# Mutating an antibody Fv against a YceI-like domain

A protein surface rich in charged side chains poses a chemical problem: a binder must displace water from those charges and compensate them, while finding enough nonpolar surface to hold. The target here, a lipid/polyisoprenoid-binding YceI-like domain-containing protein from Bacteroidota, presented such a site, with glutamates and arginines scattered among a few hydrophobic residues on strands and adjoining loops. All structures and outcomes were computed, and none was measured experimentally.

Target sequence: MNFTWIIALIGLTFGQLSDTKLYEVDKGSVYFRSDAPLELIEASSTELKGLINAEERTFAFSVPMSSFEGFNSPLQRVHFNENYMESKQYPNATFSGKIIENIDFTKDGLYTVRAKGQLNVHGIKRERIIRSELQVEEGQIEVRADFTVLLAEHDISIPKIVHQKIAEEIAVEIRAVFLPKTP

Starting Fv: VH: QVQLVQSGAEVKKPGSSVKVSCKASGGSFRNFPFSWVRQAPGQGLEWMGGIIVPSGTTNYAQKFQGRVTITADESTSTAYMELSSLRSEDTAVYYCARLRLSFPFGSSRKIFTLYIWGQGTTVTVSS VL: QSALTQPASVSASPGQSITISCTGTSSDTGLYDYVSWYQQHPGKAPKLLIFDANKRPSGVSHRFSGSKSGNTASLTISGLQAEDEADYYCASYNSNDHTVFGTGTKVTVL

Computed backbone of the complex, before any changes:
Amino acid sequence: MNFTWIIALIGLTFGQLSDTKLYEVDKGSVYFRSDAPLELIEASSTELKGLINAEERTFAFSVPMSSFEGFNSPLQRVHFNENYMESKQYPNATFSGKIIENIDFTKDGLYTVRAKGQLNVHGIKRERIIRSELQVEEGQIEVRADFTVLLAEHDISIPKIVHQKIAEEIAVEIRAVFLPKTP
Amino acid sequence: QVQLVQSGAEVKKPGSSVKVSCKASGGSFRNFPFSWVRQAPGQGLEWMGGIIVPSGTTNYAQKFQGRVTITADESTSTAYMELSSLRSEDTAVYYCARLRLSFPFGSSRKIFTLYIWGQGTTVTVSS
Amino acid sequence: QSALTQPASVSASPGQSITISCTGTSSDTGLYDYVSWYQQHPGKAPKLLIFDANKRPSGVSHRFSGSKSGNTASLTISGLQAEDEADYYCASYNSNDHTVFGTGTKVTVL
């Protein structure tokens, strides 16, 4: 099943996809960092998927939680997926919504925008406004967003025995290149 | 399809100034940074400085601080570099370049790469 | 102004592969993840080949690849062709966000 079908339900019919204003992630990555007093934990995924509808100024991102690599040990990755994210029950983190600014994606330039949407982590949705930087050039959109996630806001508990090894606030970095979706 | 077209060659005397222009065509002047790079005969590339359009913020190499002025005119889509107190060592080809932005992980830094180059302007300083 | 160190020249026969190194000093240049590479033919402006150490802009041949290990970045040209004969420059950034170029490498196709 192509993940793109789930994202494309925002305002489009699958049987008539010939929209020149639709952009799809070609290369996308998510990195996170838990910087705690006793331990630094880092991981990244290259499986970020996403769509931008330039006409509606809407977007959707998704990343499989099981696709994160790195960590300080294989056991730490297992605990991340089984104990904290519960990745079998909540396989993806998502962020979808609208770009507040009225951007003309046909005009090359560097833009700072606010992405307002629902951040779904661990099955809990929270509305976020995430400042993002866009570079539009020759039909490509390159996106950068750096933000933080409070684990408590997404119902992720840190056991007391490890509270000095896992940060309550997680730094997240997103980098993506969008290409026009060809009919 | 963006092109940078620079002003023609100049011959200058020591102690004078030169102002080189760099006109962008194809609509990508506003919202991009520009750099100036020079190359003396038989030598390598030397970064002189740059400007961020539209803010007008400049950054100059220490070697040229006090002698170089980089400006932009959005109404004509033209960047300028003026070098004063010319010496024979300033004989070089002067290039403008429009930069491309990159967003590396693990850093809040914006990385600007010299993506589109003008054809170069030869400046000769001789008595 | 510090320069990144490159070999002065490299030569090889058509069809072979070459690698050009780019090495900074330990005190001033540490941003090798952000290395770019430029090709310059005689009498012409430089052309971007590689950015962010290993990424190719659209329209650049897959024969050009970049890599980084420690304090050294590398440009590899595989399947060397006559038109690859040119000067090659690396560039990075110093701590003041100034662009720093390498010393340049002349590539000769034998």

Residues are numbered sequentially along each chain, not by an antibody scheme. Each round was compared with the parent sequence, the best design up to that point.

## Round 1: heavy-chain Tyr115Phe

Heavy-chain Tyr115, in CDR-H3, rested against target Glu137. The Tyr115Phe variant's affinity was estimated to be lower than that of the parent sequence, which was kept. The variant could not be placed reliably. Since only a hydroxyl was removed, this acidic edge probably preferred a ring able to hydrogen-bond.

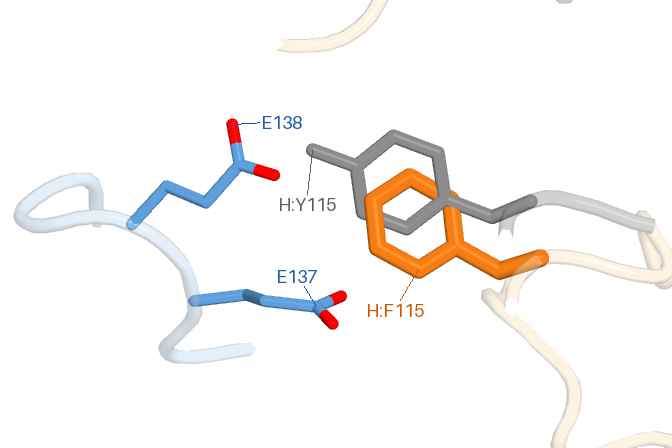
Heavy-chain Tyr115Phe near target Glu137 and Glu138, with the old side chain gray, the new one orange and target residues blue. Here and below, any dashes link polar atoms that lie close in one sampled model; a bond that most other predictions lack is treated as absent in the text.

## Round 2: heavy-chain Phe103Gly/Phe105Leu/Ser107Glu

In CDR-H3, Phe103 lay against target Glu133, Glu142, Val143, Arg144 and Arg175, and Phe105 against target Ser29, Tyr31, Glu173 and Arg175. Ser107 only grazed the target. Together the mutations weakened predicted affinity and were discarded. No dependable complex emerged. Losing the rings, which can cover the flat faces and aliphatic stems of arginines, was a plausible cause.

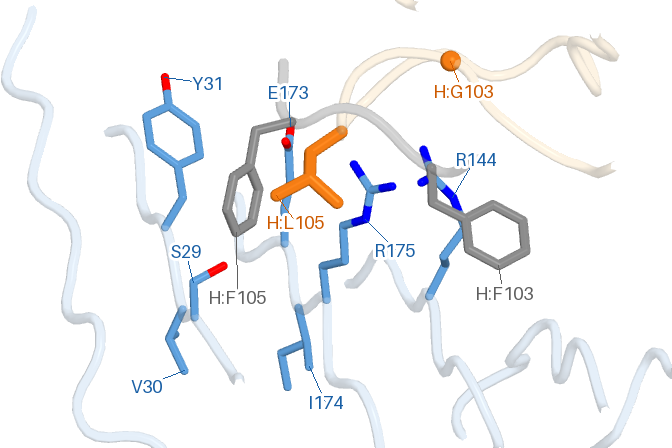
Heavy-chain Phe105Leu and Phe103Gly near target Tyr31, Arg144, Glu173 and Arg175.

## Round 3: heavy-chain Pro33Leu

Pro33, in CDR-H1, made marginal contact with target Leu110. Carrying Pro33Leu, the binder was predicted to bind much more readily, and it became the parent sequence.

Leu33 settled against target Leu110, and heavy-chain Ser28 gained a backbone hydrogen bond with target Asp108. Heavy-chain Phe32 lost contact with that aspartate, and heavy-chain Ser108 its bond to target Arg144. The longer side chain probably buried the hydrophobic patch better, and removing proline may have let the loop adjust.

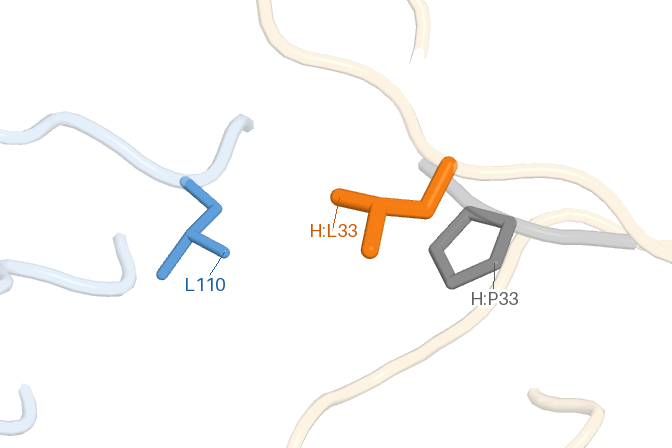
Heavy-chain Pro33Leu beside target Leu110.

## Round 4: heavy-chain Leu101Lys and light-chain Thr29Val

Heavy-chain Leu101, in CDR-H3, touched target Leu110 and hydrogen-bonded through its backbone to target Gln135. Light-chain Thr29, in CDR-L1, had no lasting contact. For this binder, the pair was predicted to hinder binding severely, and it was dropped. The binding mode was uncertain, so contacts offered no explanation.

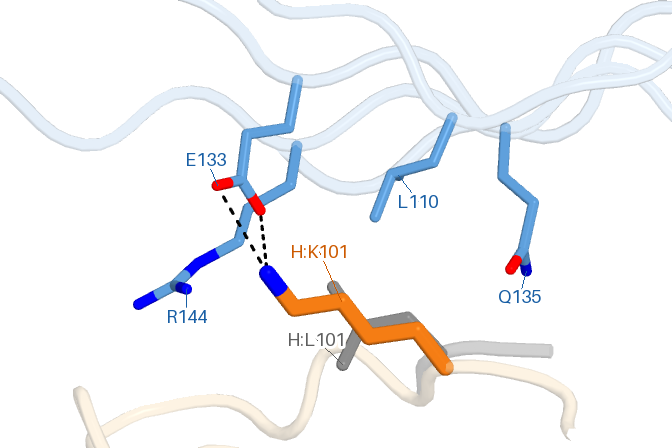
Heavy-chain Leu101Lys near target Leu110, Glu133, Gln135 and Arg144.

## Round 5: heavy-chain Leu101Lys and light-chain Asp33Asn

The same replacement of the leucine beside target Leu110 was paired with neutralizing light-chain Asp33, a CDR-L1 residue without stable target contact. Under these mutations, computed affinity fell sharply, and the parent sequence stood. Again no reliable placement was found, and neither mutation could be blamed individually.

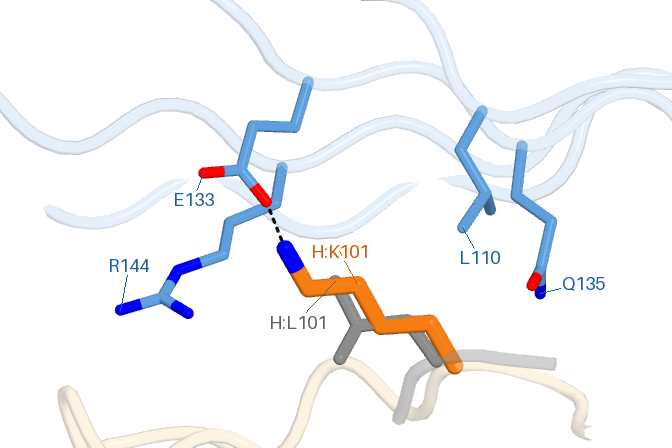
Heavy-chain Leu101Lys amid target Leu110, Glu133, Gln135 and Arg144.

## Round 6: heavy-chain Gly27Lys/Arg98Leu

Gly27, in CDR-H1, brushed target Lys107 and Asp108, while Arg98, in CDR-H3, formed a salt bridge with target Glu137. The variant's affinity was estimated to be far below that of the parent sequence, and it was set aside. Its position on the target was unresolved. Leucine could not sustain the salt bridge, a likely cost, although the added lysine may also have interfered.

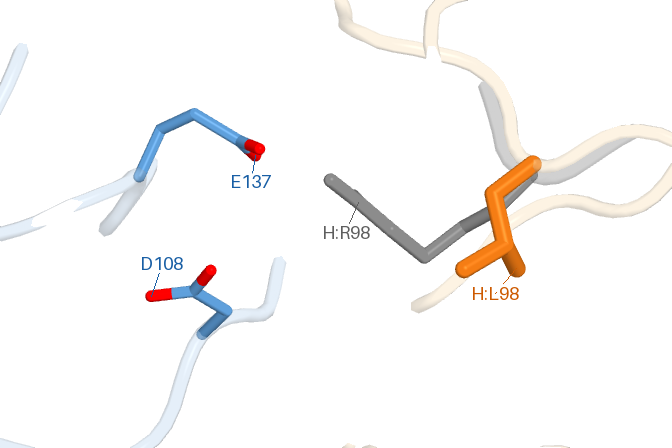
Heavy-chain Arg98Leu laid onto the earlier design's pose, near target Asp108 and Glu137.

## Round 7: heavy-chain Leu101Lys and light-chain Tyr32Trp/Asp33Asn

Heavy-chain Leu101 still contacted target Leu110 and Gln135, whereas neither CDR-L1 residue engaged the target consistently. This combination improved predicted affinity and became the parent sequence.

Heavy-chain Lys101 preserved both contacts and formed a salt bridge with target Glu133, while heavy-chain Lys110 lost its own bridge to that glutamate. Lysine's hydrocarbon stem and charged tip seemed to suit this mixed surface, despite nearby target Arg144. Yet only light-chain Tyr32Trp distinguished this variant from that of round 5, and the tryptophan made no persistent target contact. The contacts therefore did not explain the reversal; an indirect effect on loop shape was possible.

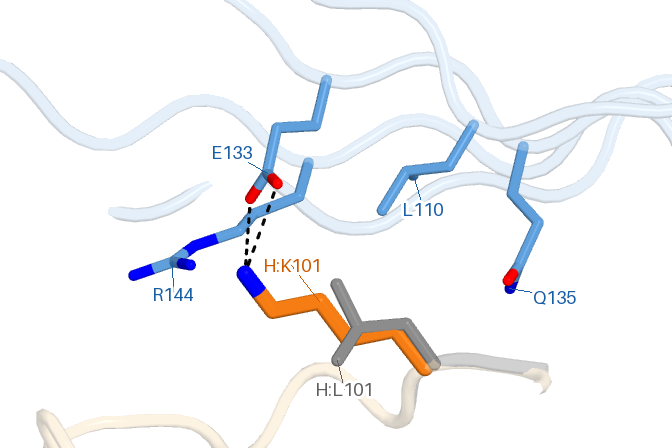
Heavy-chain Leu101Lys with target Leu110, Glu133, Gln135 and Arg144.

## Round 8: heavy-chain Asn31Thr/Phe103Glu/Pro104Val

Asn31, in CDR-H1, lay along target Gly109 to Tyr111. Phe103 covered a patch including target Leu110, Glu142 and Arg144, and both it and Pro104 made backbone hydrogen bonds to target Arg175. With these mutations, the binder was expected to bind much less readily, and they were rejected.

Thr31 stayed against the same strand, and Val104 bonded instead to target Arg144. Glu103 still touched target Arg175 but gave up the broad coverage and approached target Glu142. Heavy-chain Phe105 and Tyr115 lost contact with target Ser29 and Glu137, respectively. Lost packing and charge repulsion at heavy-chain position 103 probably contributed.

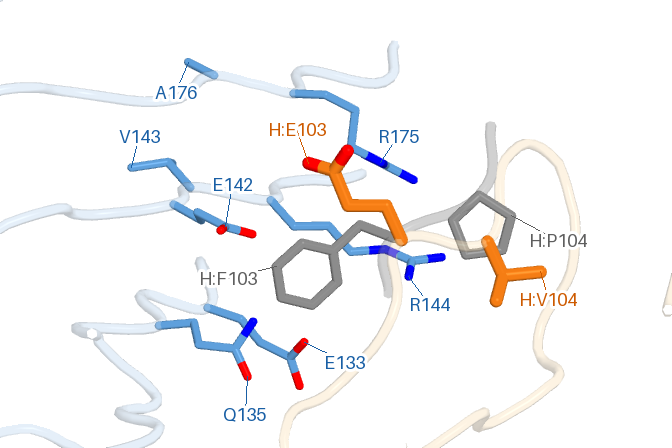
Heavy-chain Phe103Glu and Pro104Val near target Glu133, Glu142, Arg144 and Arg175.

## Round 9: heavy-chain Ser28Arg/Arg98His/Lys101Asn

Ser28 bonded to the backbone of target Asp108 and touched target Tyr111. Arg98 and Lys101 paired with target Glu137 and Glu133, respectively. The mutations were predicted to hinder binding greatly and were not retained. No trustworthy complex resulted. Shorter, largely neutral replacements presumably forfeited the salt bridges, and arginine may have crowded CDR-H1.

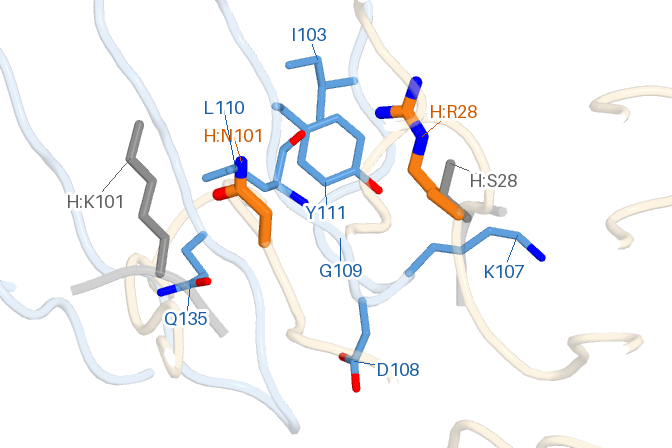
Heavy-chain Lys101Asn and Ser28Arg laid onto the earlier design's pose, near target Asp108, Leu110, Tyr111 and Gln135.

## Round 10: heavy-chain Pro54Met and light-chain Gly30Trp

Neither heavy-chain Pro54, in CDR-H2, nor light-chain Gly30, in CDR-L1, maintained contact with the target. Under this pair, modelled affinity went up, and the variant became the parent sequence. The new side chains likewise made no lasting contact, but heavy-chain Ser107 gained a backbone hydrogen bond to target Arg144. Any benefit was probably indirect and could not be assigned to either mutation.

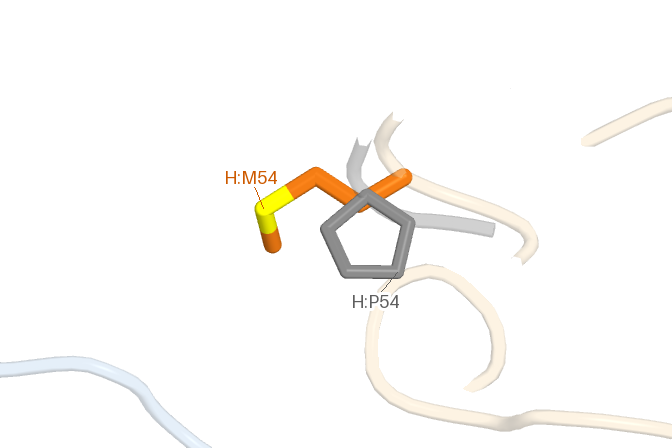
Heavy-chain Pro54Met, with no target residue close enough to be drawn.

## Round 11: heavy-chain Ser28Gly/Pro104Phe/Tyr115Phe

Ser28 adjoined target Asp108 and Tyr111, and the Pro104 backbone bonded to target Arg175. Tyr115 touched target Glu137 and now hydrogen-bonded to target Glu138. The variant's affinity was estimated to be much lower than that of the parent sequence, which remained. It could not be positioned with confidence. Losing the hydroxyl probably hurt, as in round 1, and the other mutations may have loosened both loops.

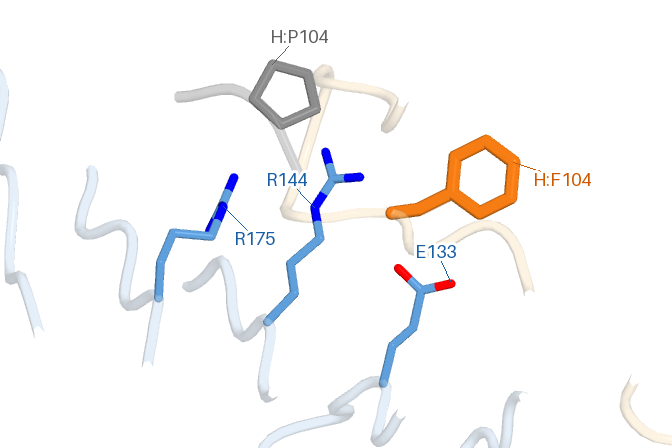
Heavy-chain Pro104Phe laid onto the earlier design's pose, near target Glu133, Arg144 and Arg175.

## Round 12: heavy-chain Gly27Asp/Lys101Gln

Gly27 skimmed target Lys107 and Asp108, while Lys101 contacted target Leu110, Glu133 and Gln135. The mutations markedly weakened predicted affinity and were abandoned.

Asp27 formed a salt bridge with target Lys107, but Gln101 kept only the backbone bond to target Gln135. Heavy-chain Ser28 exchanged its backbone pairing with target Asp108 for a different hydrogen bond and left target Tyr111, while heavy-chain Val2 lost contact with target Asp108. The new ion pair apparently could not repay these losses.

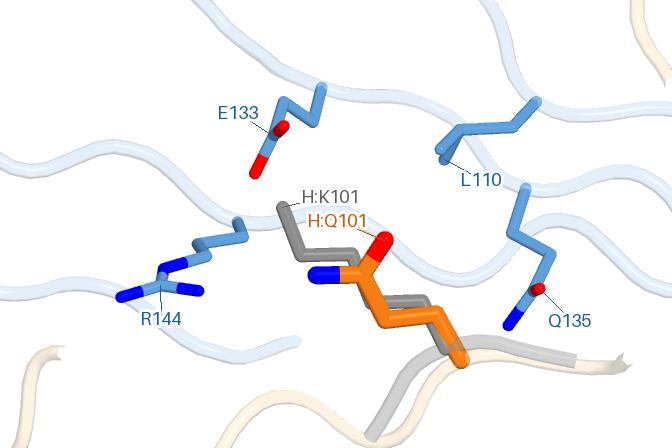
Heavy-chain Lys101Gln near target Leu110, Glu133, Gln135 and Arg144.

## Round 13: heavy-chain Gly27Tyr/Phe103Tyr/Phe105Tyr

Gly27 bordered target Lys107 and Asp108, while Phe103 and Phe105 covered the strands around target Arg144 and Arg175. With these tyrosines, the binder was predicted to bind far less readily, and the parent sequence was unchanged. No credible arrangement was obtained. The ring sites may have lacked room for hydroxyls, or the bulk replacing glycine may have disturbed CDR-H1.

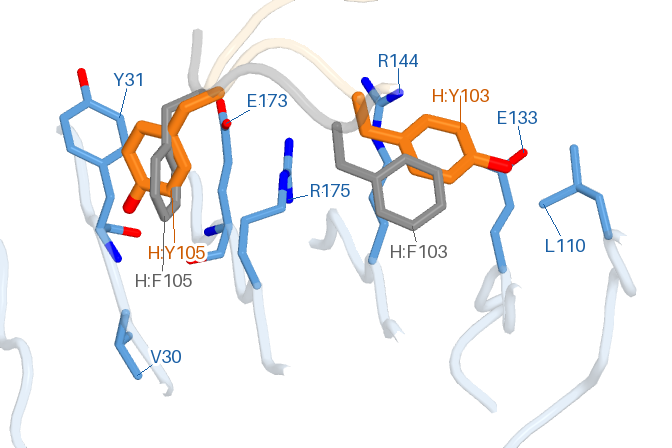
Heavy-chain Phe103Tyr and Phe105Tyr laid onto the earlier design's pose, near target Tyr31, Leu110, Arg144 and Arg175.

## Round 14: heavy-chain Arg100Phe/Phe105Trp

Arg100, in CDR-H3, formed a salt bridge with target Glu142, and Phe105 contacted target Ser29, Tyr31, Glu173 and Arg175. For this binder, the pair was computed to hinder binding strongly, and it was discarded.

The Fv shifted, bringing Phe100 against target Lys27 and Trp105 against target Arg144 and Arg175. Heavy-chain Phe103 lost target Leu110 and Val143, and heavy-chain Ser28 lost target Tyr111. The missing charge, the larger ring or both probably displaced it.

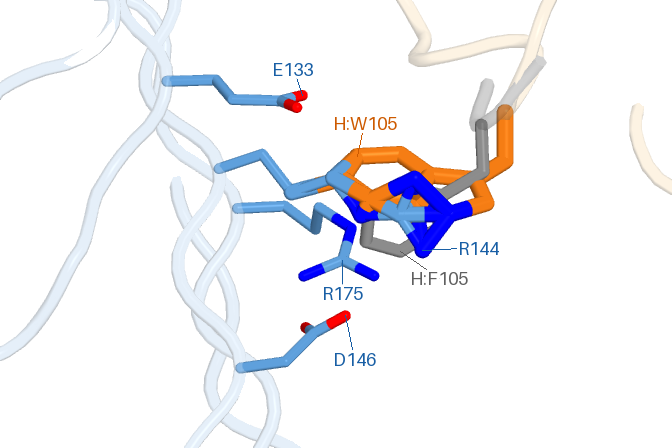
Heavy-chain Phe105Trp near target Glu133, Arg144, Asp146 and Arg175, with the old binder laid onto the new pose.

## The resulting design and the target's preferences

The best design came from round 10 and carried heavy-chain Pro33Leu/Pro54Met/Leu101Lys and light-chain Gly30Trp/Tyr32Trp/Asp33Asn. Its interface was modelled with confidence, and its predicted binding far exceeded that of the starting Fv.

Final sequence: VH: QVQLVQSGAEVKKPGSSVKVSCKASGGSFRNFLFSWVRQAPGQGLEWMGGIIVMSGTTNYAQKFQGRVTITADESTSTAYMELSSLRSEDTAVYYCARLRKSFPFGSSRKIFTLYIWGQGTTVTVSS VL: QSALTQPASVSASPGQSITISCTGTSSDTWLWNYVSWYQQHPGKAPKLLIFDANKRPSGVSHRFSGSKSGNTASLTISGLQAEDEADYYCASYNSNDHTVFGTGTKVTVL

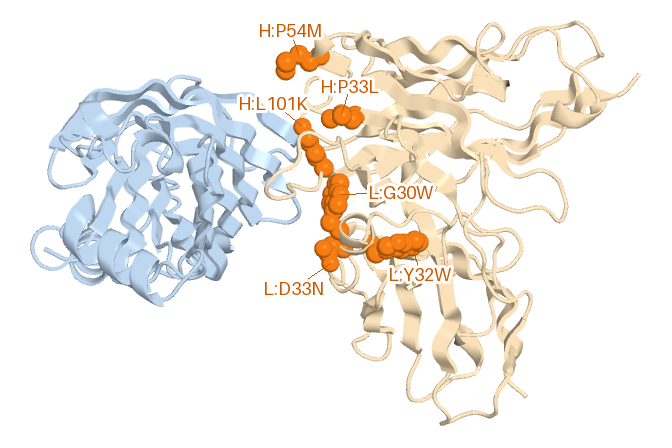
The final complex, with the target pale blue, the binder pale orange and side chains that differ from the start as orange spheres.

The predictions favored an interface carried by CDR-H1 and CDR-H3. The clearest preferences, each tested alone, were heavy-chain Leu33 over proline against target Leu110, and heavy-chain Tyr115 over phenylalanine beside target Glu137 and Glu138. Combined mutations suggested keeping long cationic side chains at heavy-chain positions 98, 100 and 101, facing target Glu137, Glu142 and Glu133, although the lysine was favored only with light-chain Trp32 present. They also supported phenylalanines at heavy-chain positions 103 and 105, over target Arg144, Arg175 and Tyr31, and retaining heavy-chain Gly27, Ser28 and Pro104 where the loop backbones met the target.

The changes to avoid, as far as these predictions could resolve them, were neutralizing those cations, placing an acid beside target Glu142, resizing or hydroxylating the phenylalanines, and disturbing the backbone pairing with target Asp108.